A phenylalanine on a helix of the target, a bacterial transglycosylase SLT domain-containing protein, was the most distinctive residue of this site. Beside it lay a histidine-bearing loop and strands that presented valine and tyrosine side chains. The binder was a 63-residue helical minibinder. All structures and effects on binding described here are computed estimates, and none has been tested by experiment.

Target sequence: MGLRVAAALIVLTALAPNVHGYCFKKAGARYGISPLLLKAISDVESNGDIHAVNYNAASGTVDIGHMQINSFWKKHLGAHYATLFDACYCTMVGAWILKQCIARYGYDWDAVACYHTGCGVADAKSRAKRKRGLAYIRKVKKRLAAAKQP

Starting binder sequence: DDDDDFSEDDDENSPLFRALLALYKAIVSGKASPKDFKLQKKLSKKAKSKKFWKIFLKRFRKN

Backbone model:
Amino acid sequence: MGLRVAAALIVLTALAPNVHGYCFKKAGARYGISPLLLKAISDVESNGDIHAVNYNAASGTVDIGHMQINSFWKKHLGAHYATLFDACYCTMVGAWILKQCIARYGYDWDAVACYHTGCGVADAKSRAKRKRGLAYIRKVKKRLAAAKQP
Amino acid sequence: DDDDDFSEDDDENSPLFRALLALYKAIVSGKASPKDFKLQKKLSKKAKSKKFWKIFLKRFRKN
Repeated sequence: MGLRVAAALIVLTALAPNVHGYCFKKAGARYGISPLLLKAISDVESNGDIHAVNYNAASGTVDIGHMQINSFWKKHLGAHYATLFDACYCTMVGAWILKQCIARYGYDWDAVACYHTGCGVADAKSRAKRKRGLAYIRKVKKRLAAAKQP
Repeated sequence: DDDDDFSEDDDENSPLFRALLALYKAIVSGKASPKDFKLQKKLSKKAKSKKFWKIFLKRFRKN
């Protein structure tokens, strides 16, 4: 299944971004992902900053929104790309991307690394990419553990 | 406290608002240079008001 089909599914399912919240529970229910995990990813990526923009000089790409959606997805999102600065829509897209990683690696920390680097830790072809994946997992684990505290 | 910069920073004609709008449009269109991203970061630090960003996103989405 190509990325075009996945992008079309995201567009179809994320058509109600008029709620003012981040929609972590809604996205979690939609894609079978813990809302706490989605929030932990948002916190690691941007501290929940819905206007966040980060340029990736090595690849010439940009990450936008609180879930830091890479410009790789721009063509697939089409007219909805600018909507990534809406908190709820950005969460829905981020959750869908993580779901693609879960399909590849299972509901596991390799899927979380995949969200950040594009692949699981063992699949990283360079030491630098493997280190980035492991560091990302550690940051997300830390935020998730803090959120689960009684 | 109603005067914590909301009304002064809410002007859609302010130089800060106009500059950020142009930068974000360039970013989403894929036309932004590396220097544009650096400027966006600098200017976004000046626009800390939640009210500023609410008005900004409303204006940005209309375009």

In the starting model, the binder's first helix lay against target H51, V53, K74, Y81, A82 and F85, the phenylalanine in question. Its second helix covered the strand residues V53, N54, Y55 and V62, and its third met I50, H51, A82, F85 and D86. Each design was made from, and compared with, the best sequence up to that point, called the template.

## Design 1: W53F/L57T

Next to the template, the W53F/L57T variant was predicted to bind far worse. In the binder's third helix, W53 had rested against target H51, and L57 against target I50 and F85. The variant had no reliable bound model. Both substitutions reduced nonpolar surface, and threonine is a poor helix former, but their effects could not be separated.

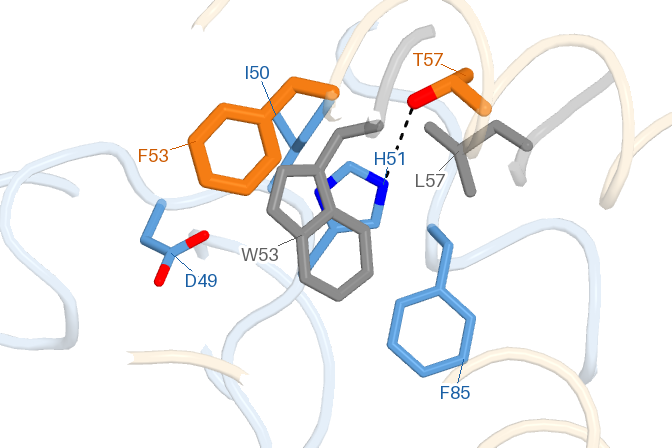
W53F/L57T near target I50, H51 and F85, with old side chains in gray, new ones in orange and target residues in blue. Dashes in these pictures mark polar contacts in a single prediction; some don't hold up in repeat predictions, and the text doesn't count them.

## Design 2: F60I

Predicted binding by the F60I variant trailed that of the template. Binder F60, in the third helix, had lain against target A82 and F85, whereas isoleucine reached only A82. Binder R61 picked up target T83 but stopped packing against D86, and binder P34 and L57 lost target Y55 and I50, respectively. The shorter side chain apparently could not replace a ring next to F85.

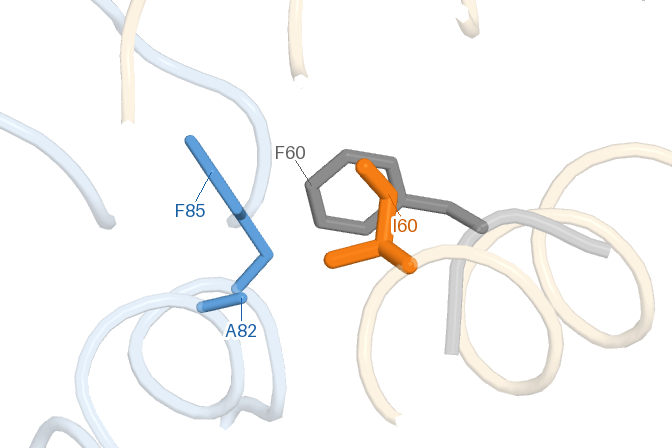
F60I beside target A82 and F85.

## Design 3: F60T

The F60T variant was modeled as a much weaker binder than the template. No dependable complex emerged once threonine replaced the ring that had covered target A82 and F85. Threonine is smaller and more polar than isoleucine, so the steeper loss suggested that this patch needed a large hydrophobic partner.

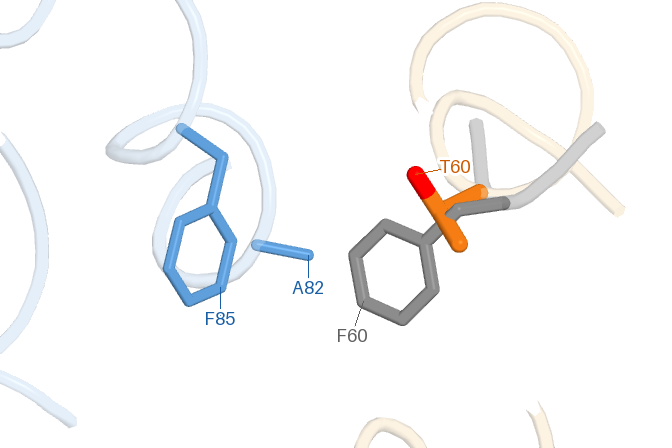
F60T, laid onto the template's pose, beside target A82 and F85.

## Design 4: F37I

With F37I in place, predicted binding fell sharply. Binder F37, in the second helix, had spanned V53, Y55 and V62 on the target's strands, and the variant could not be placed on the target with confidence. Isoleucine kept the hydrophobic character, so the reach and flat face of the ring were probably what mattered.

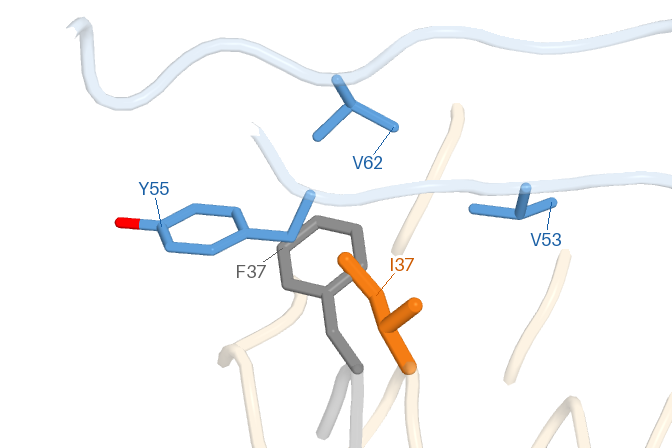
F37I at target V53, Y55 and V62.

## Design 5: Y24L/F37Q

In silico, Y24L/F37Q greatly lowered affinity for the target. Binder Y24, in the first helix, had hydrogen-bonded to the backbone of target H51 while packing against V53 and F85. Leucine has no hydroxyl for such a bond, and glutamine put a polar group where binder F37 had covered the strands. The bound pose became uncertain, and the cost of either substitution alone remained unknown.

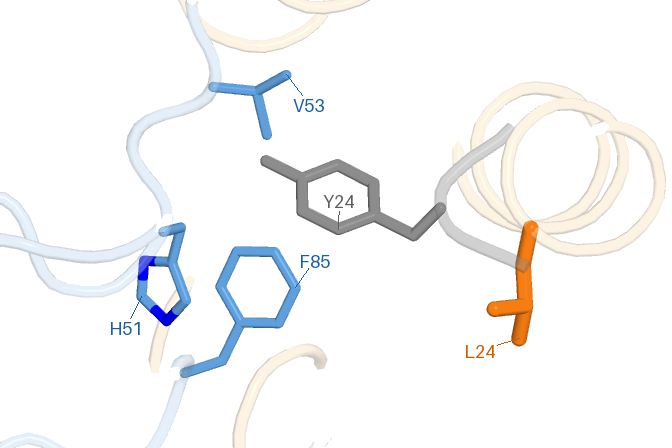
Y24L, laid onto the template's pose, with target H51, V53 and F85.

## Design 6: R61L

R61L was expected to strengthen binding. Binder R61, near the end of the third helix, had packed against target D86 and formed a salt bridge with it. Leucine gave up the charge pair but kept the packing, and binder V28 gained contact with target F85. Exposed salt bridges often contribute little, and a helix-friendly nonpolar residue may have seated the binder better around F85. R61L was carried forward in the new template.

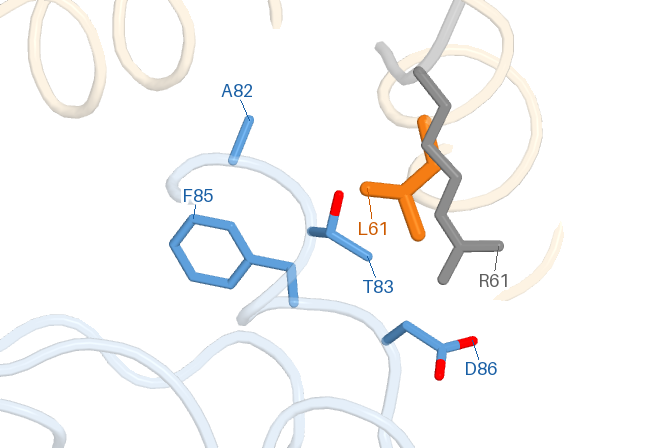
R61L next to target A82, T83, F85 and D86.

## Design 7: K41E/L57H

Compared with the template, the K41E/L57H variant bound less well in the prediction. Binder K41, in the second helix, had hydrogen-bonded to the backbone of target V53 and to N54, whereas glutamate made no lasting contact. Histidine at binder position 57 lay against target D86 instead of I50 and F85. Lost hydrogen bonds, lost hydrophobic packing or both could have explained the decline.

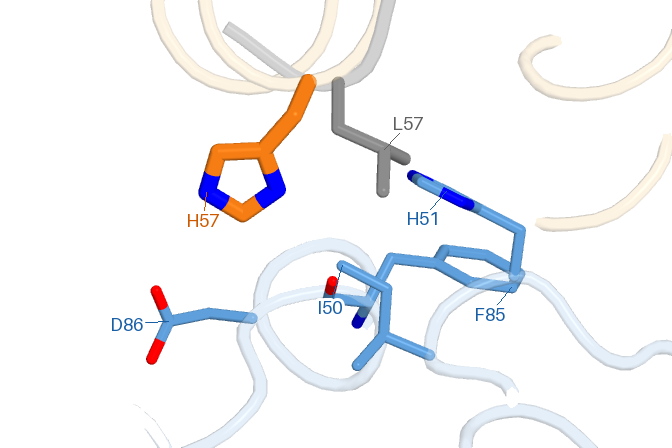
L57H among target I50, H51, F85 and D86.

## Design 8: K25Q

Computed binding by the K25Q variant resembled that of the template. Neither lysine nor glutamine at this position in the binder's first helix had a steady partner on the target. Exchanging one long polar side chain for another seemed to matter little there, and the substitution was not kept.

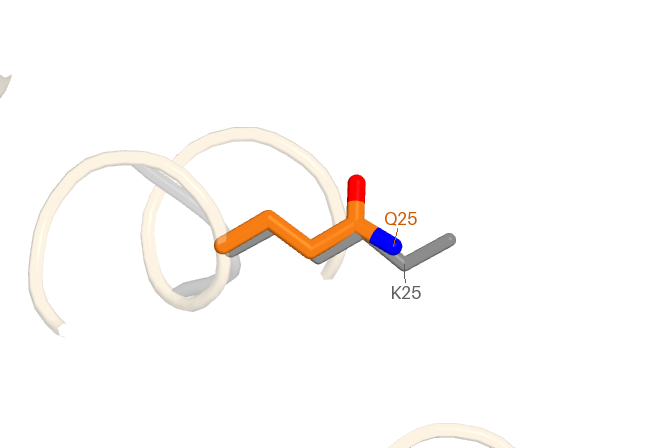
K25Q, with no target residue close enough to be drawn.

## Design 9: V28L/F37V

The V28L/F37V variant was a far weaker binder than the template, according to the prediction. Binder V28, in the first helix, had nestled against target Y81, A82 and F85, with its backbone hydrogen-bonded to K74. The variant yielded no trustworthy pose. Given the result for F37I, shrinking binder F37 to valine may have been enough to cause this, although V28L could have contributed.

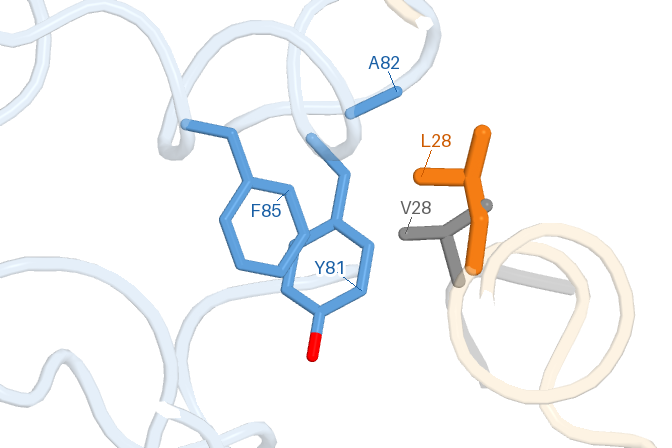
V28L, laid onto the template's pose, against target Y81, A82 and F85.

## Design 10: K41S/L61Y

With K41S/L61Y in place, modeled binding stayed about level. Where binder L61 had packed against target D86, tyrosine packed against A82, T83 and F85 and hydrogen-bonded to the backbone of those residues and of D86. Serine, however, lost the bonds from binder K41 to target V53 and N54. Binder V28 and S29 also lost their backbone bonds to target K74, and binder F60 lost target A82. Gains and losses may have canceled, and the template was retained.

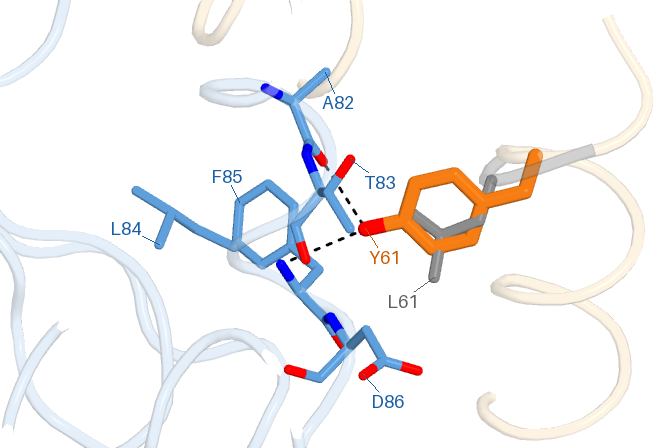
L61Y along target residues A82 to D86.

## Design 11: L61I

In silico, L61I lowered affinity for the target. Isoleucine kept leucine's contact with target D86 and added F85, but binder V28 lost its own contact with F85. Since the two side chains are isomers, shape was the likely cause: isoleucine branches right beside the backbone and sits less comfortably in a helix.

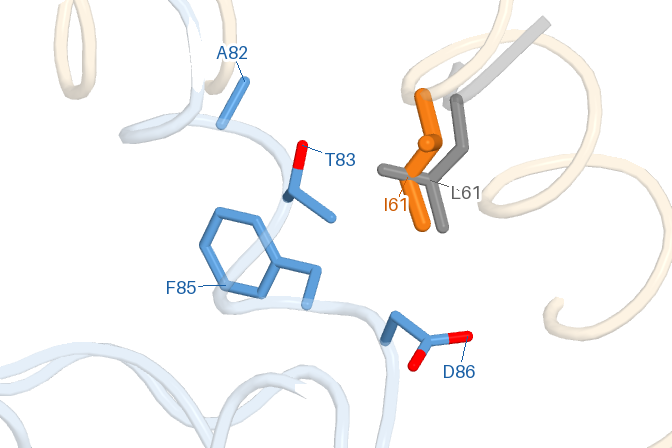
L61I near target A82, T83, F85 and D86.

## Design 12: A26K/N63S

A26K/N63S was predicted to strengthen binding. Binder position 26 lay in the first helix and position 63 at the C-terminus, and neither held a steady contact with the target before or after. The contacts therefore did not explain the gain, and neither substitution could be credited alone. Both were carried into the template.

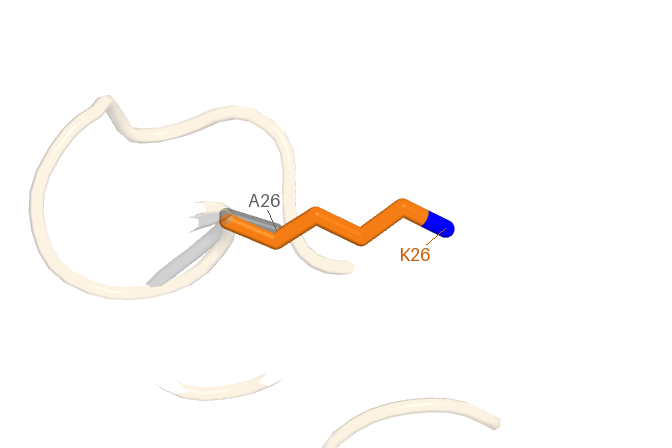
A26K, with no target residue near enough to appear.

## Design 13: I27F/K41S

Next to the template, the I27F/K41S variant was expected to bind much more weakly. Binder I27, in the first helix, had packed against target V53, whose backbone was also bonded by binder K41. No convincing complex was obtained. K41S had been tolerated alongside L61Y, which made crowding by the new ring a reasonable suspicion, though tyrosine might have masked the cost of serine in that design.

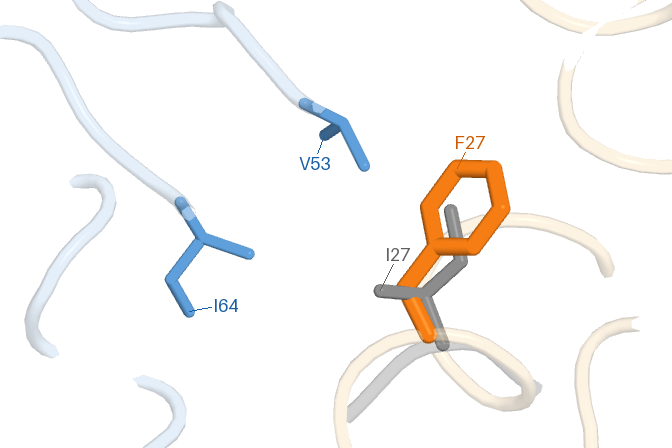
I27F beside target V53 and I64.

## Design 14: L61V

Modeled binding by the L61V variant fell short of the template's. Valine touched target T83 rather than D86, and binder V28 again lost contact with target F85. Valine shares isoleucine's branching at the β-carbon, which supported the inference that this shape suited the end of the third helix poorly.

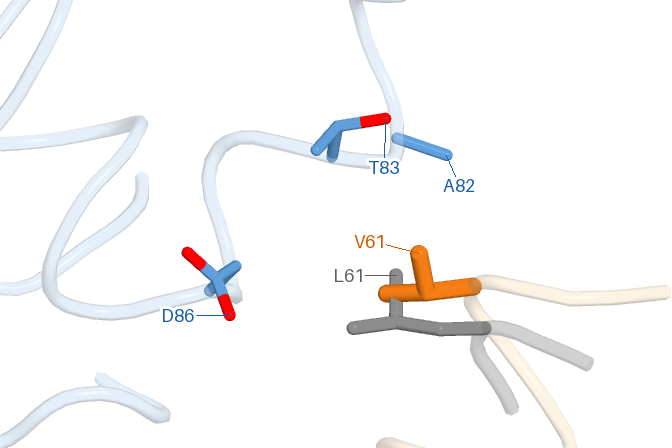
L61V near target A82, T83 and D86.

## Design 15: S29Q

The S29Q variant was essentially no different from the template in predicted binding. Binder S29, in the first helix, had hydrogen-bonded to target K74 through its backbone, and glutamine did the same. A main-chain bond need not depend on the side chain, which probably explained the tolerance. Serine was kept.

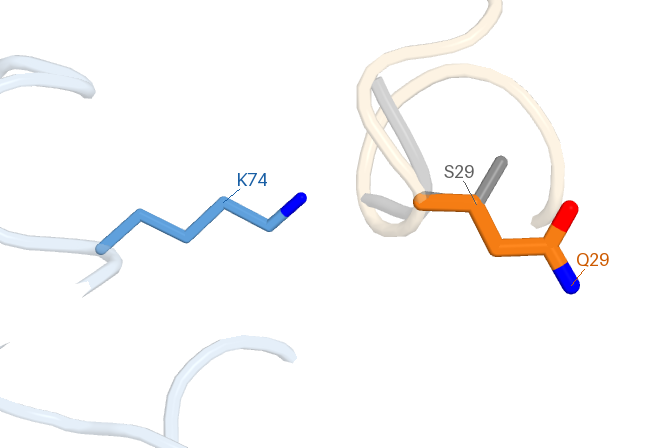
S29Q next to target K74.

## Design 16: V28F

With V28F in place, computed binding dropped steeply. Binder V28 had fitted against target Y81, A82 and F85 while its backbone bonded to K74, and the phenylalanine variant had no credible bound arrangement. The space probably could not take a ring without pushing the first helix away from the target.

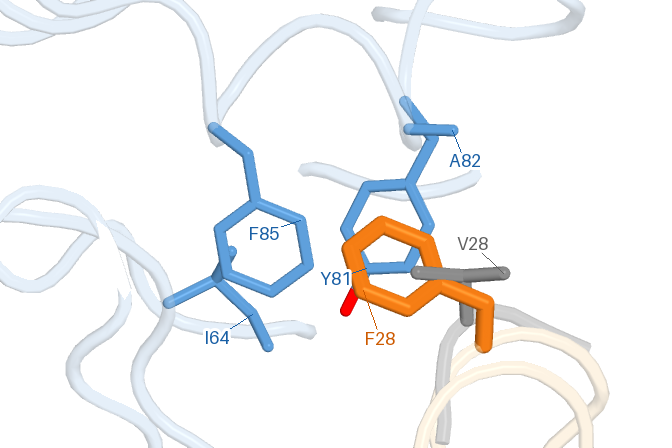
V28F among target I64, Y81, A82 and F85.

## Design 17: Y24R/Q40F

In silico, Y24R/Q40F reduced affinity by a large margin. Binder Y24 had bonded to the backbone of target H51 and packed against H51, V53 and F85, of which arginine retained only the F85 contact. Binder Q40, in the second helix, had rested on target V53, but phenylalanine merely grazed H51 and V53. Binder K41 also lost its bond to the V53 backbone. The pair appeared to loosen the whole grip around H51 and V53, with neither substitution isolated as the cause.

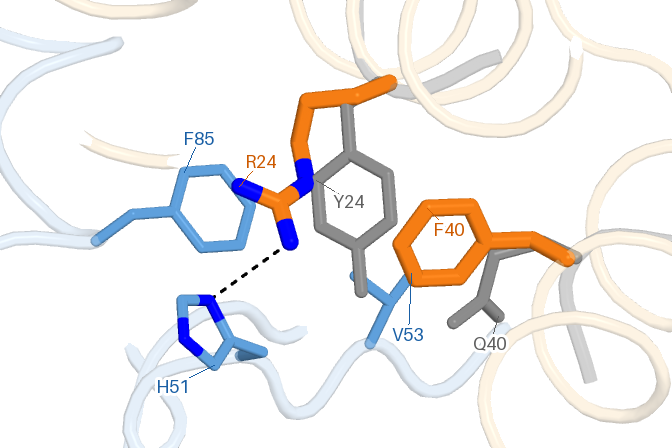
Y24R/Q40F around target H51, V53 and F85.

## Design 18: L21F/I55K

The prediction was that L21F/I55K strengthened binding. Neither binder position 21, in the first helix, nor binder position 55, in the third, steadily touched the target in either form. Elsewhere, binder W53 gained a hydrogen bond to target H51, while binder F60 lost contact with target A82. The pair may have acted indirectly by adjusting how the helices sat together. Both substitutions entered the template.

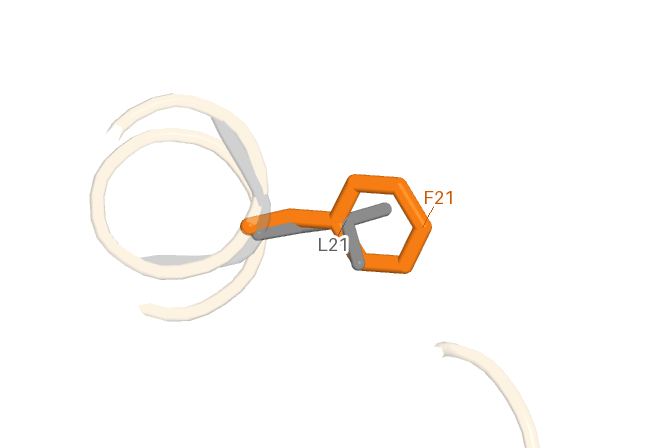
L21F, with no target residue within drawing range.

## Design 19: V28L/L61R

Against the template, the V28L/L61R variant was predicted to bind far worse. Leucine at binder position 28 kept all of valine's contacts and added target I64. Binder L61 had by then come to pack against target T83, F85 and D86, whereas arginine only brushed A82, F85 and D86. Binder S29 lost its backbone bond to target K74, and binder W53 its bond to target H51. Undoing R61L probably accounted for part of the loss, and the extra bulk at position 28 may have shifted the binder too.

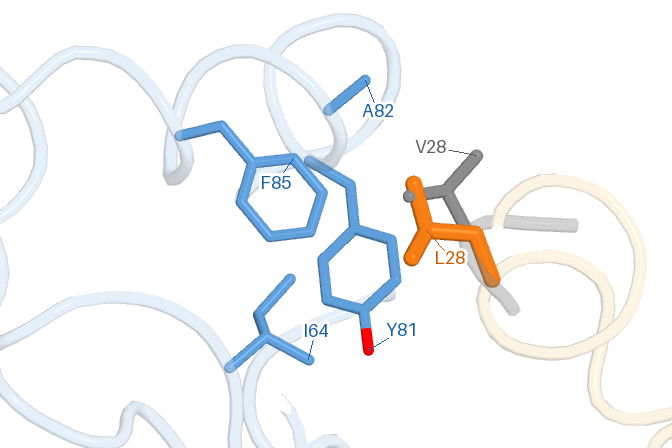
V28L against target I64, Y81, A82 and F85.

## The resulting binder

Design 18 was the best overall. It carried L21F/A26K/I55K/R61L/N63S, had a confidently modeled interface and was predicted to bind far better than the starting binder.

Final binder sequence: DDDDDFSEDDDENSPLFRALFALYKKIVSGKASPKDFKLQKKLSKKAKSKKFWKKFLKRFLKS

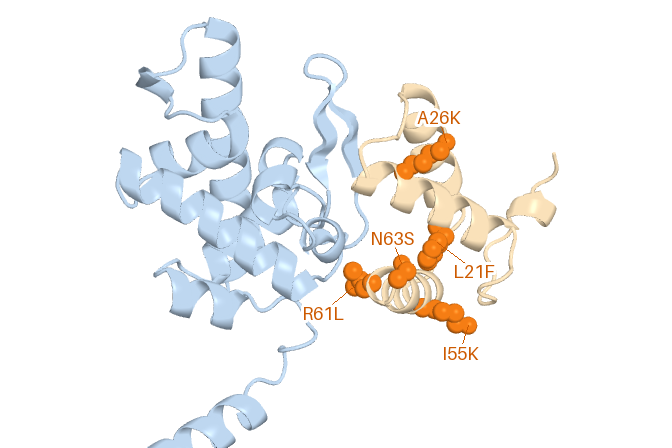
The final complex, with the target in pale blue, the binder in pale orange and side chains that differ from the start as orange spheres.

## What the target wanted

The predictions favored a hydrophobic cluster around target F85, supplied by binder Y24, V28, L57, F60 and L61. Position 60 did best with its aromatic ring and position 28 with compact valine, as every larger residue tried there came with a large loss. At position 61, leucine was preferred over arginine, despite the salt bridge to target D86, and over β-branched isoleucine and valine. Tyrosine there was tested only with K41S, and that pair broke even.

On the target's strands, the predictions favored phenylalanine at binder position 37, across V53, Y55 and V62. They also supported keeping binder I27, Q40 and K41 around target V53, Y24 and W53 for packing and hydrogen bonding at target H51, and L57 against target I50, although these positions were changed only in pairs. Binder positions 25 and 29 accepted glutamine, and two of the three gains came from paired substitutions outside the contact surface. The changes to avoid were smaller or more polar replacements for the interface aromatics and added bulk at binder position 28, and probably at 27.